The target is the bacterial large ribosomal subunit protein uL18: MKDKIEKRLRRKAHIKKVMKNNTKPRLCVFKSLNNIYAQVFSPDNNVLAQASSLSKGIKEKIKGHSGNVEAAKIVGMEIAELCKQKSIIDVAFDRNGYIYHGRVKALADAARENGLNF

The starting binder is a nanobody, numbered sequentially along its chain: QVQLQESGGGLVAAGGSLRLSCAASGNVSLIVKTGWYRQAPGKERELVASIWISGRTYYADSVKGRFTISRDNAKNTVYLAMASLKPEDTAVYYCAAKDLNFRGGSALDESAYQYWGQGTQVTVSS

Modelled complex:
């Protein structure tokens, strides 16, 4: 657990360093044990869009698999639509130090398949 | 597969109201978004309103404040409540649905939906 957290923080710091010179909006992922979240920030750190798996509708749809890959896909699809409604297509993906697999990968793949470029 | 059946269309006087229903059947557990489109004679099909299973909604500017989209999960039915109807609302109204695995185009584009109903006619008389 301790080593896993330290590795995530190192990856997060590296990604943040690369992204600070980026003029694109950032699609940032955060996950907890039971949920996954997506936020899109402007280069000035204003929130432009957000979506999460917290809603009752998503929870009822995926009953028995709280925070699973299906919820992550739905969040990715929804955040992509919100971005496109604001004419945001090109983003930098910030996996927030998480390994690119599982729910994080599912969210990113769904967002990309639904029109975001990253 | 999913089948969509619209109902509730008809003839109504300007200023009147109608409620359209879109009942989904088949493998409905995969549906994540439902939208209402309309096509007036000689015009392209346009998005009117949509709703995600999260509850998030979208409305075209032409219908904001007059139309309300809602969902009844127990009945697998999406509704479009239309109020203050105008002659320019005259069109065939189509229900469309997107499932979890569909890789369609733009979110606002009709290519984002894989399932379509047959349509229901709404006619608003002056």
């Amino acid at each position: 657990m301790k080593d896993k957290i330290e590795k995530r923080l190192r990856r997060k710091a590296h990604i943040k360093k690369v992204m600070k010179n980026n003029t694109k909006p950032r699609l940032c992922v955060f996950k907890s044990l039971n949920n996954i979240y997506a936020q899109v920030f402007s280069p000035d750190n204003n929130v432009l869009a957000q979506a999460s798996s917290l809603s009752k509708g998503i929870k009822e749809k995926i009953k028995g698999h709280s925070g699973n890959v299906e919820a992550a896909k739905i969040v990715g699809m929804e955040i992509a639509e919100l971005c496109k409604q604001k004419s945001i297509i090109d983003v930098a993906f910030d996996r927030n130090g998480y390994i690119y697999h599982g729910r994080v990968k599912a969210l990113a793949d769904a967002a990309r398949e639904n029109g975001l470029n990253f | 597969q999913v089948q969509l059946q619209e109902s509730g269309g008809g003839l109504v006087a300007a200023g009147g109201s109608l409620r359209l229903s879109c009942a989904a059947s088949g493998n409905v557990s995969l549906i994540v978004k439902t939208g209402w489109y309309r096509q007036a004679p000689g015009k392209e099909r346009e998005l009117v309103a949509s709703i995600w299973i999260s509850g998030r909604t979208y409305y075209a500017d032409s219908v904001k404040g007059r139309f309300t989209i809602s969902r009844d999960n127990a009945k697998n039915t999406v509704y479009l409540a239309m109020a203050s109807l105008k002659p320019e609302d005259t069109a065939v109204y189509y229900c469309a649905a997107k499932d979890l695995n569909f890789r369609g185009g733009s979110a606002l584009d009709e290519s984002a939906y894989q399932y379509w109903g047959q349509g229901t006619q709404v006619t608003v008389s002056s």

Every structure and outcome here comes from computer modelling, not from experiment.

Trial 1 swaps S29L, L30P, R56Y and G104E into the starting binder. Ser29 hydrogen-bonds to target Lys61 through backbone, Leu30 grazes Lys61, and Gly104 has no steady partner. Arg56 salt-bridges target Glu78, lies against Leu82 and bonds to Gln50's backbone. How does the variant fare?

Prediction: The calculation strongly disfavors it, and no reliable binding arrangement emerges. Losing arginine's charge pair may contribute, but the four swaps cannot be separated.

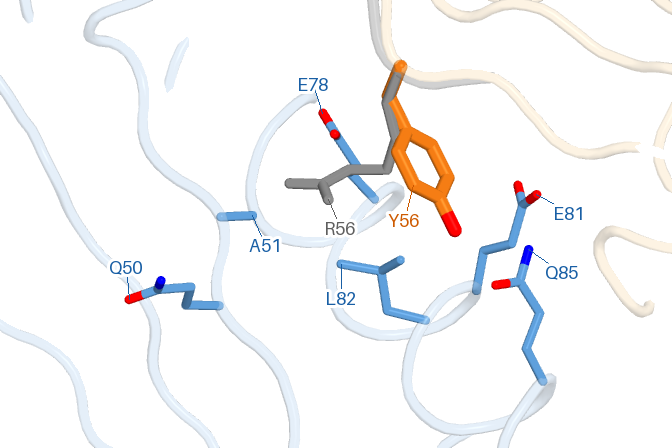
R56Y, overlaid on the earlier pose near target Gln50, Glu78 and Leu82, with the old side chain gray, the new one orange and target residues blue. The close-ups each come from a single predicted structure, whose polar contacts are dashed; the text goes by what most predictions agree on, which may be fewer bonds.

Trial 2 combines S50R, I53V, S54V and R56S in CDR2. Ser50 skims target Glu81, Ile53 rests on Lys61 and Ile74, Ser54 touches Ile58 and bonds to Glu78, and Arg56 pairs with Glu78. What follows?

Prediction: This set is also heavily disfavored, with no dependable pose. Glu78 plausibly suffers from losing both polar partners, though no swap is isolated.

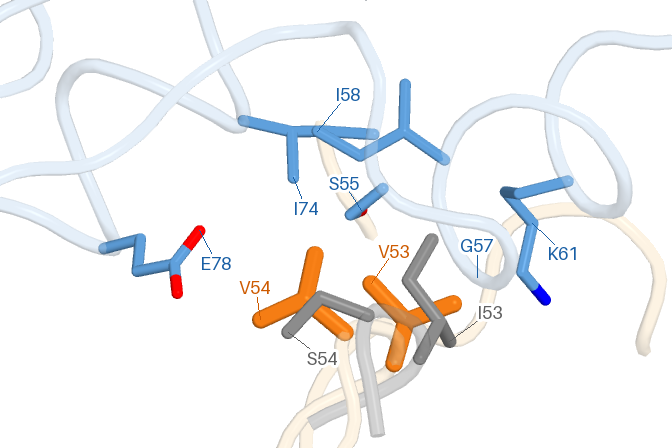
S54V and I53V near target Ile58, Lys61, Ile74 and Glu78.

Trial 3 makes K98R in CDR3, where the lysine lies on target Met77 and hydrogen-bonds to Asn114. Does the kind of positive side chain matter?

Prediction: Arginine is favored, and this variant becomes the current lead. The contacts are unchanged and do not explain the gain, though arginine's broader head may offer better hydrogen-bond geometry.

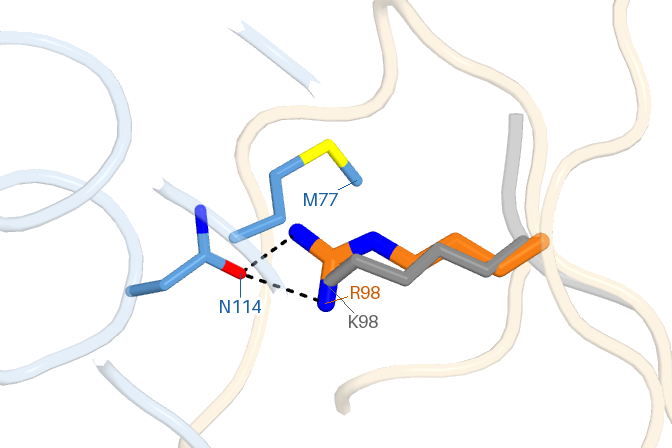
K98R beside target Met77 and Asn114.

Trial 4 applies V32A, Y58F, S106A and L108V to the current lead. Val32 sits against target Lys61, Ile74 and Met77, Tyr58 against Gln85, and Leu108 against Glu81, Lys84 and Gln85, while Ser106 bonds to Lys84. What does trimming all four do?

Prediction: It is strongly disfavored. Ala32 keeps only Met77, Phe58 and Ala106 merely brush their partners, and Val108 has no stable contact. Binder Ser54 gains a backbone bond to target Ser55, but binder Leu100 slips off Lys73. The accumulated loss of contact is the likely cause.

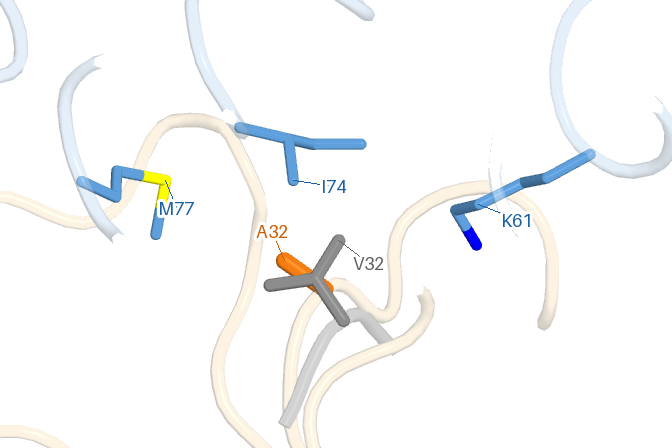
V32A near target Lys61, Ile74 and Met77.

Trial 5 pairs S29W with L108M. Ser29 has its backbone bond to target Lys61, and Leu108 covers Glu81, Lys84 and Gln85. How do these replacements compare?

Prediction: The calculation disfavors the pair. Both new residues keep the old contacts, and binder Arg56 and Leu100 even add some, so the contacts leave the decline unexplained.

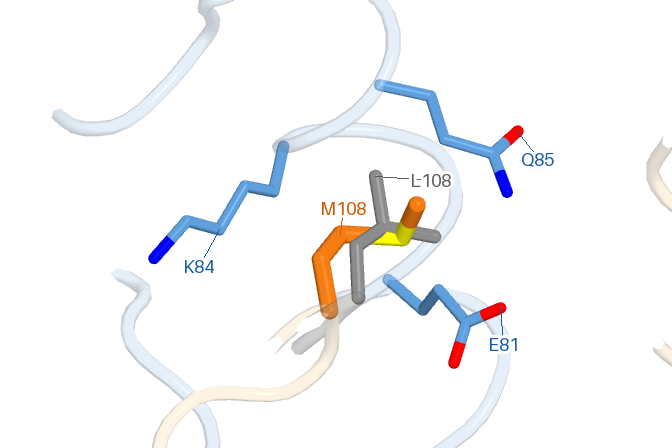
L108M beside target Glu81, Lys84 and Gln85.

Trial 6 introduces S50P and G105E. Ser50 lightly touches target Glu81, and Gly105 lightly touches Glu113. What happens at these peripheral positions?

Prediction: The variant is sharply disfavored and has no trustworthy pose. Proline might distort the binder's strand, or glutamate might restrict the loop and repel Glu113.

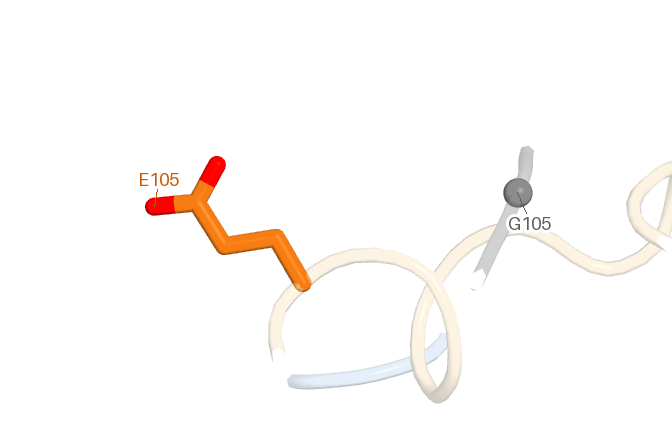
G105E overlaid on the earlier pose, with no target residue close enough to draw.

Trial 7 is W52Y. The tryptophan spans target Met77, Glu78 and Glu81 on a helix and hydrogen-bonds to Glu81. What does a different aromatic ring do?

Prediction: Tyrosine is disfavored by a wide margin. It still meets both glutamates but loses Met77 and the hydrogen bond, suggesting that this spot needs tryptophan's larger ring system.

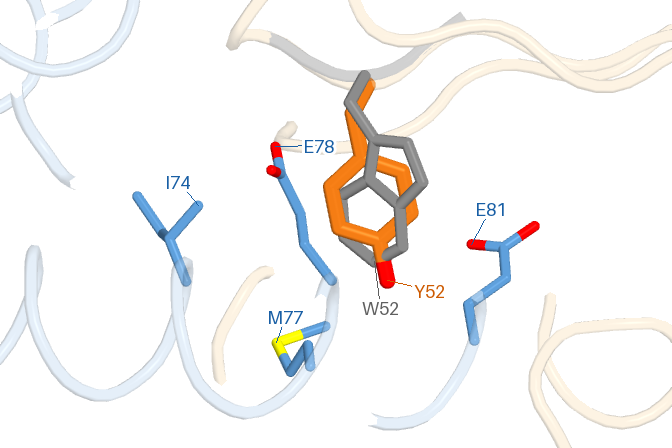
W52Y near target Met77, Glu78 and Glu81.

Trial 8 tests L108K alone, replacing the leucine that lies across target Glu81, Lys84 and Gln85. How does a positive charge fare there?

Prediction: It is disfavored by the calculation. Lys108 makes no lasting contact, even with Glu81, perhaps because the nearby target Lys84 repels it.

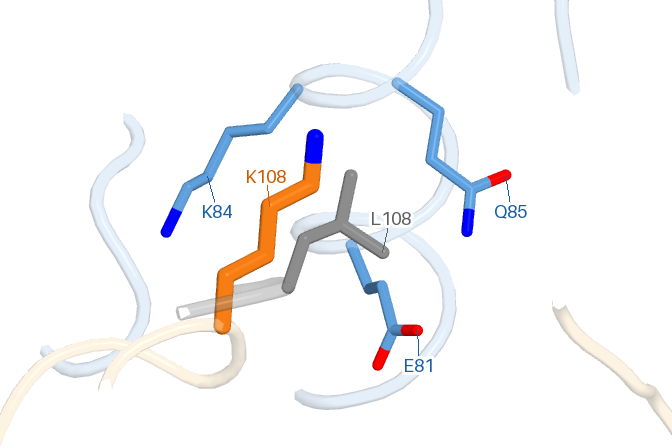
L108K near target Glu81, Lys84 and Gln85.

Trial 9 joins I31L with L108G. In the current lead, Ile31 only grazes target Lys61, while Leu108 holds its three contacts. What is the net effect?

Prediction: The calculation is about neutral, and the current lead stays. Gly108 just brushes Glu81, but Leu31 gains a backbone bond to Lys61, binder Ala107 gains backbone bonds with Lys84 and Asn114, and binder Arg56 settles against Glu78. These may offset the missing leucine.

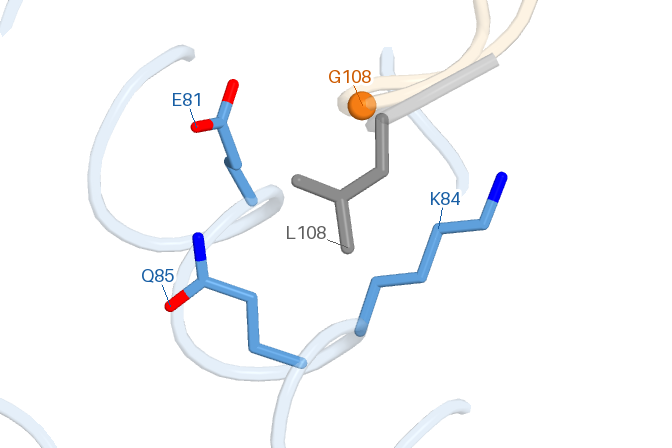
L108G near target Glu81, Lys84 and Gln85.

Trial 10 makes S29E, L30W, W52K and S54V. Ser29 and Leu30 border target Lys61, Trp52 covers Met77, Glu78 and Glu81, and Ser54 meets Ile58 and Glu78. Where does this combination land?

Prediction: It is strongly disfavored, and the model finds no convincing pose. Given trial 7, removing Trp52 is a likely contributor, although the other swaps may share the blame.

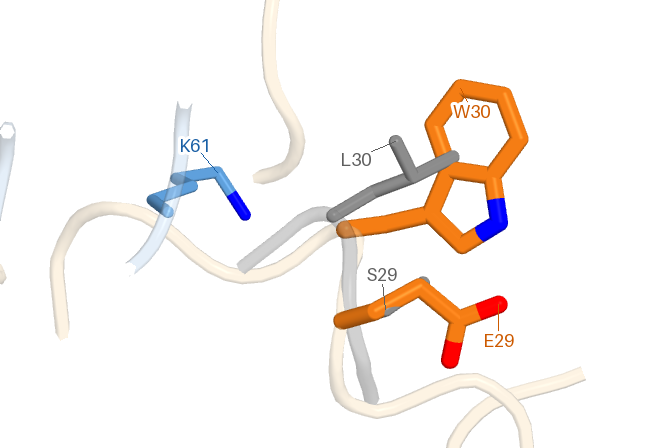
L30W and S29E overlaid on the earlier pose near target Lys61.

Trial 11 is N101V. In the current lead, this CDR3 asparagine makes only faint contact with target Lys73. What does a nonpolar replacement bring?

Prediction: The calculation disfavors valine. It has no steady partner, although binder Arg56 gains contact with Glu78. A polar side chain may better suit the lysine's surroundings or the loop's shape.

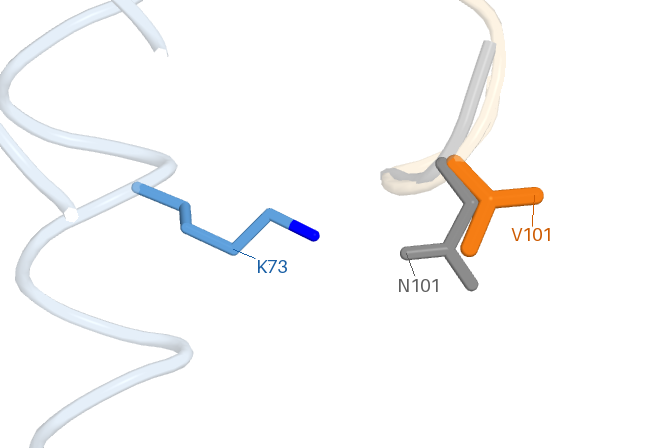
N101V near target Lys73.

Trial 12 combines L100I and G104S. Leu100 nestles against target Glu70, Lys73 and Ile74, while Gly104 has no consistent contact. How does the pair do?

Prediction: It is favored, and both swaps enter the current lead. Ile100 keeps the same partners, while Ser104 hydrogen-bonds to Lys84 and Asn114. Elsewhere, binder Arg98 gains a salt bridge to Glu81, Gly105 a backbone bond to Lys84 and Arg56 packing on Glu78, though Ala107 leaves Glu81. The new polar network probably anchors CDR3, but neither swap is tested alone.

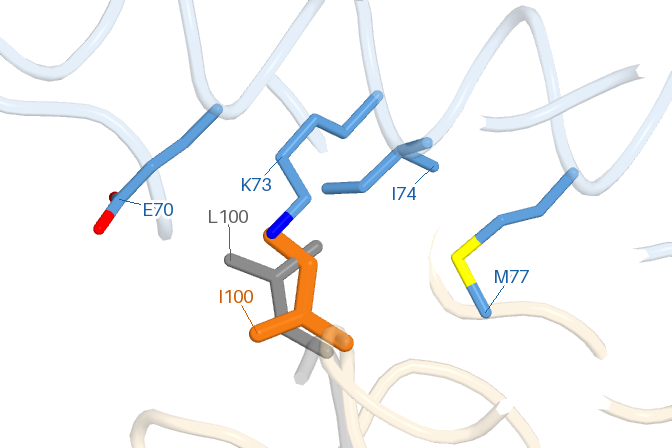
L100I beside target Glu70, Lys73, Ile74 and Met77.

Trial 13 brings L30I, R103P, S104T and S106Y. Leu30 skims target Lys61, Arg103 rests on Glu113, Ser104 bonds to Lys84 and Asn114, and Ser106 grazes Lys84 and Gly115. What results?

Prediction: The calculation favors the set, which becomes the current lead. Pro103 and Thr104 preserve the old contacts, Tyr106 lies on Ile89 and Gly115, and Ile30 brushes Ile62, Glu70 and Ile74. Binder Lys33, Ile53 and framework Asn73 gain packing, while Ser29 and Ser54 each lose a contact. Tyrosine's added surface and a stiffer loop are plausible reasons, with the credit unresolved.

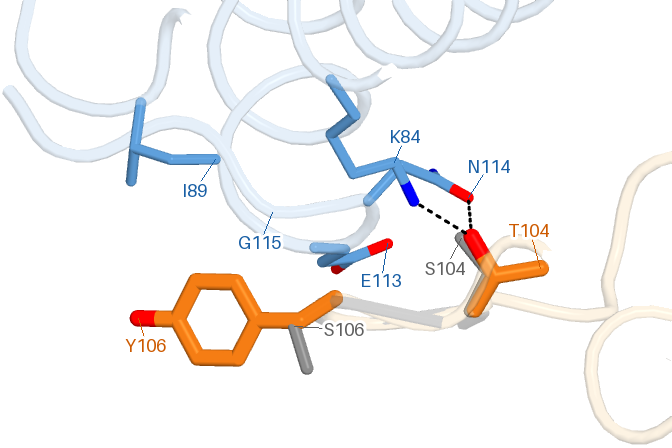
S104T and S106Y near target Lys84, Ile89, Asn114 and Gly115.

Trial 14 couples P103Y with L108G. Pro103 sits on target Glu113, and Leu108 still covers Glu81, Lys84 and Gln85. What is the outcome?

Prediction: The pair is heavily disfavored. Tyr103 keeps Glu113, but Gly108 has no stable contact. Binder Val32 also loses Met77, Ile53 loses Ile58, and Arg98 loses its salt bridge. Since L108G was tolerated in trial 9, the cause may be the proline's removal or the different background.

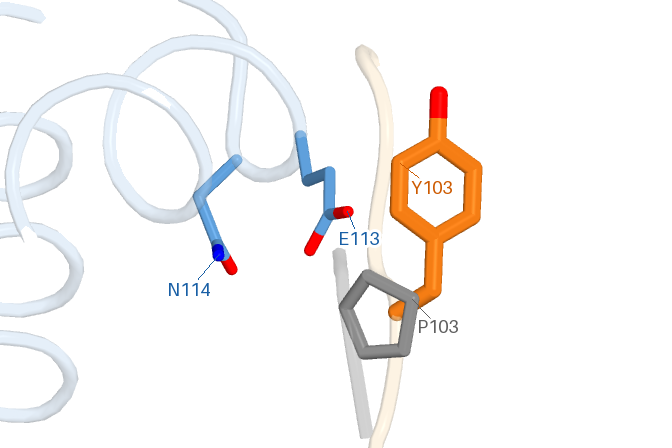
P103Y near target Glu113 and Asn114.

Trial 15 is R56L. The arginine salt-bridges target Glu78, bonds to Gln50's backbone and touches Leu82. How does leucine compare?

Prediction: Leucine is disfavored by the calculation. It lies against Glu78 and Leu82 but forms neither polar link, and binder Ile53 loses Ile58. Packing alone apparently cannot replace arginine's charge and hydrogen bonding.

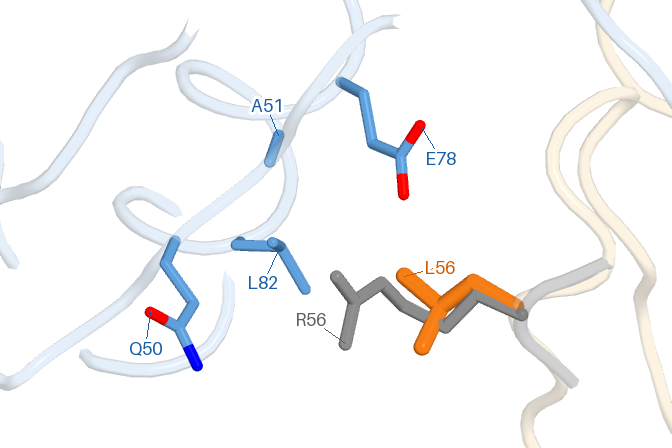
R56L near target Gln50, Glu78 and Leu82.

The best design is that of trial 13, carrying L30I, K98R, L100I, R103P, G104T and S106Y relative to the start. The calculation strongly favors it over the starting binder and models its interface with confidence.

Its sequence is: QVQLQESGGGLVAAGGSLRLSCAASGNVSIIVKTGWYRQAPGKERELVASIWISGRTYYADSVKGRFTISRDNAKNTVYLAMASLKPEDTAVYYCAARDINFPTGYALDESAYQYWGQGTQVTVSS

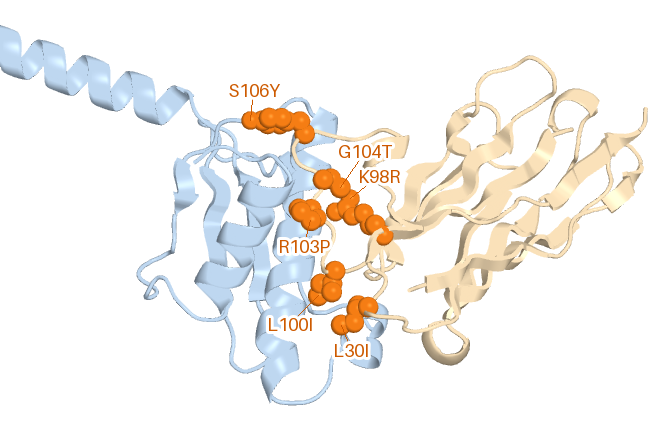
The final complex, with the target pale blue, the binder pale orange and side chains that differ from the start as orange spheres.

The predictions favor a binder that covers the target's helical Ile74 and Met77 with nonpolar side chains and meets the neighboring glutamates with positive ones. Binder Val32, Trp52, Ile53 and Ile100 provide the cover, with the clearest evidence for tryptophan at 52. Arg56 pairs with target Glu78, supported by Ser54, while Lys33 and Arg98 pair with Glu81.

In CDR3, they favor asparagine at 101 beside target Lys73 and, as parts of combined swaps, proline at 103 against Glu113, a small hydroxyl side chain at 104 for Lys84 and Asn114, and tyrosine at 106 against Ile89. Gly105 supplies backbone bonds, and leucine remains the safest choice at 108.

Swaps to avoid are tyrosine at 52, leucine at 56, valine at 101 and lysine at 108, each disfavored on its own. The predictions also argue against trimming several contact residues at once or removing both polar partners of target Glu78.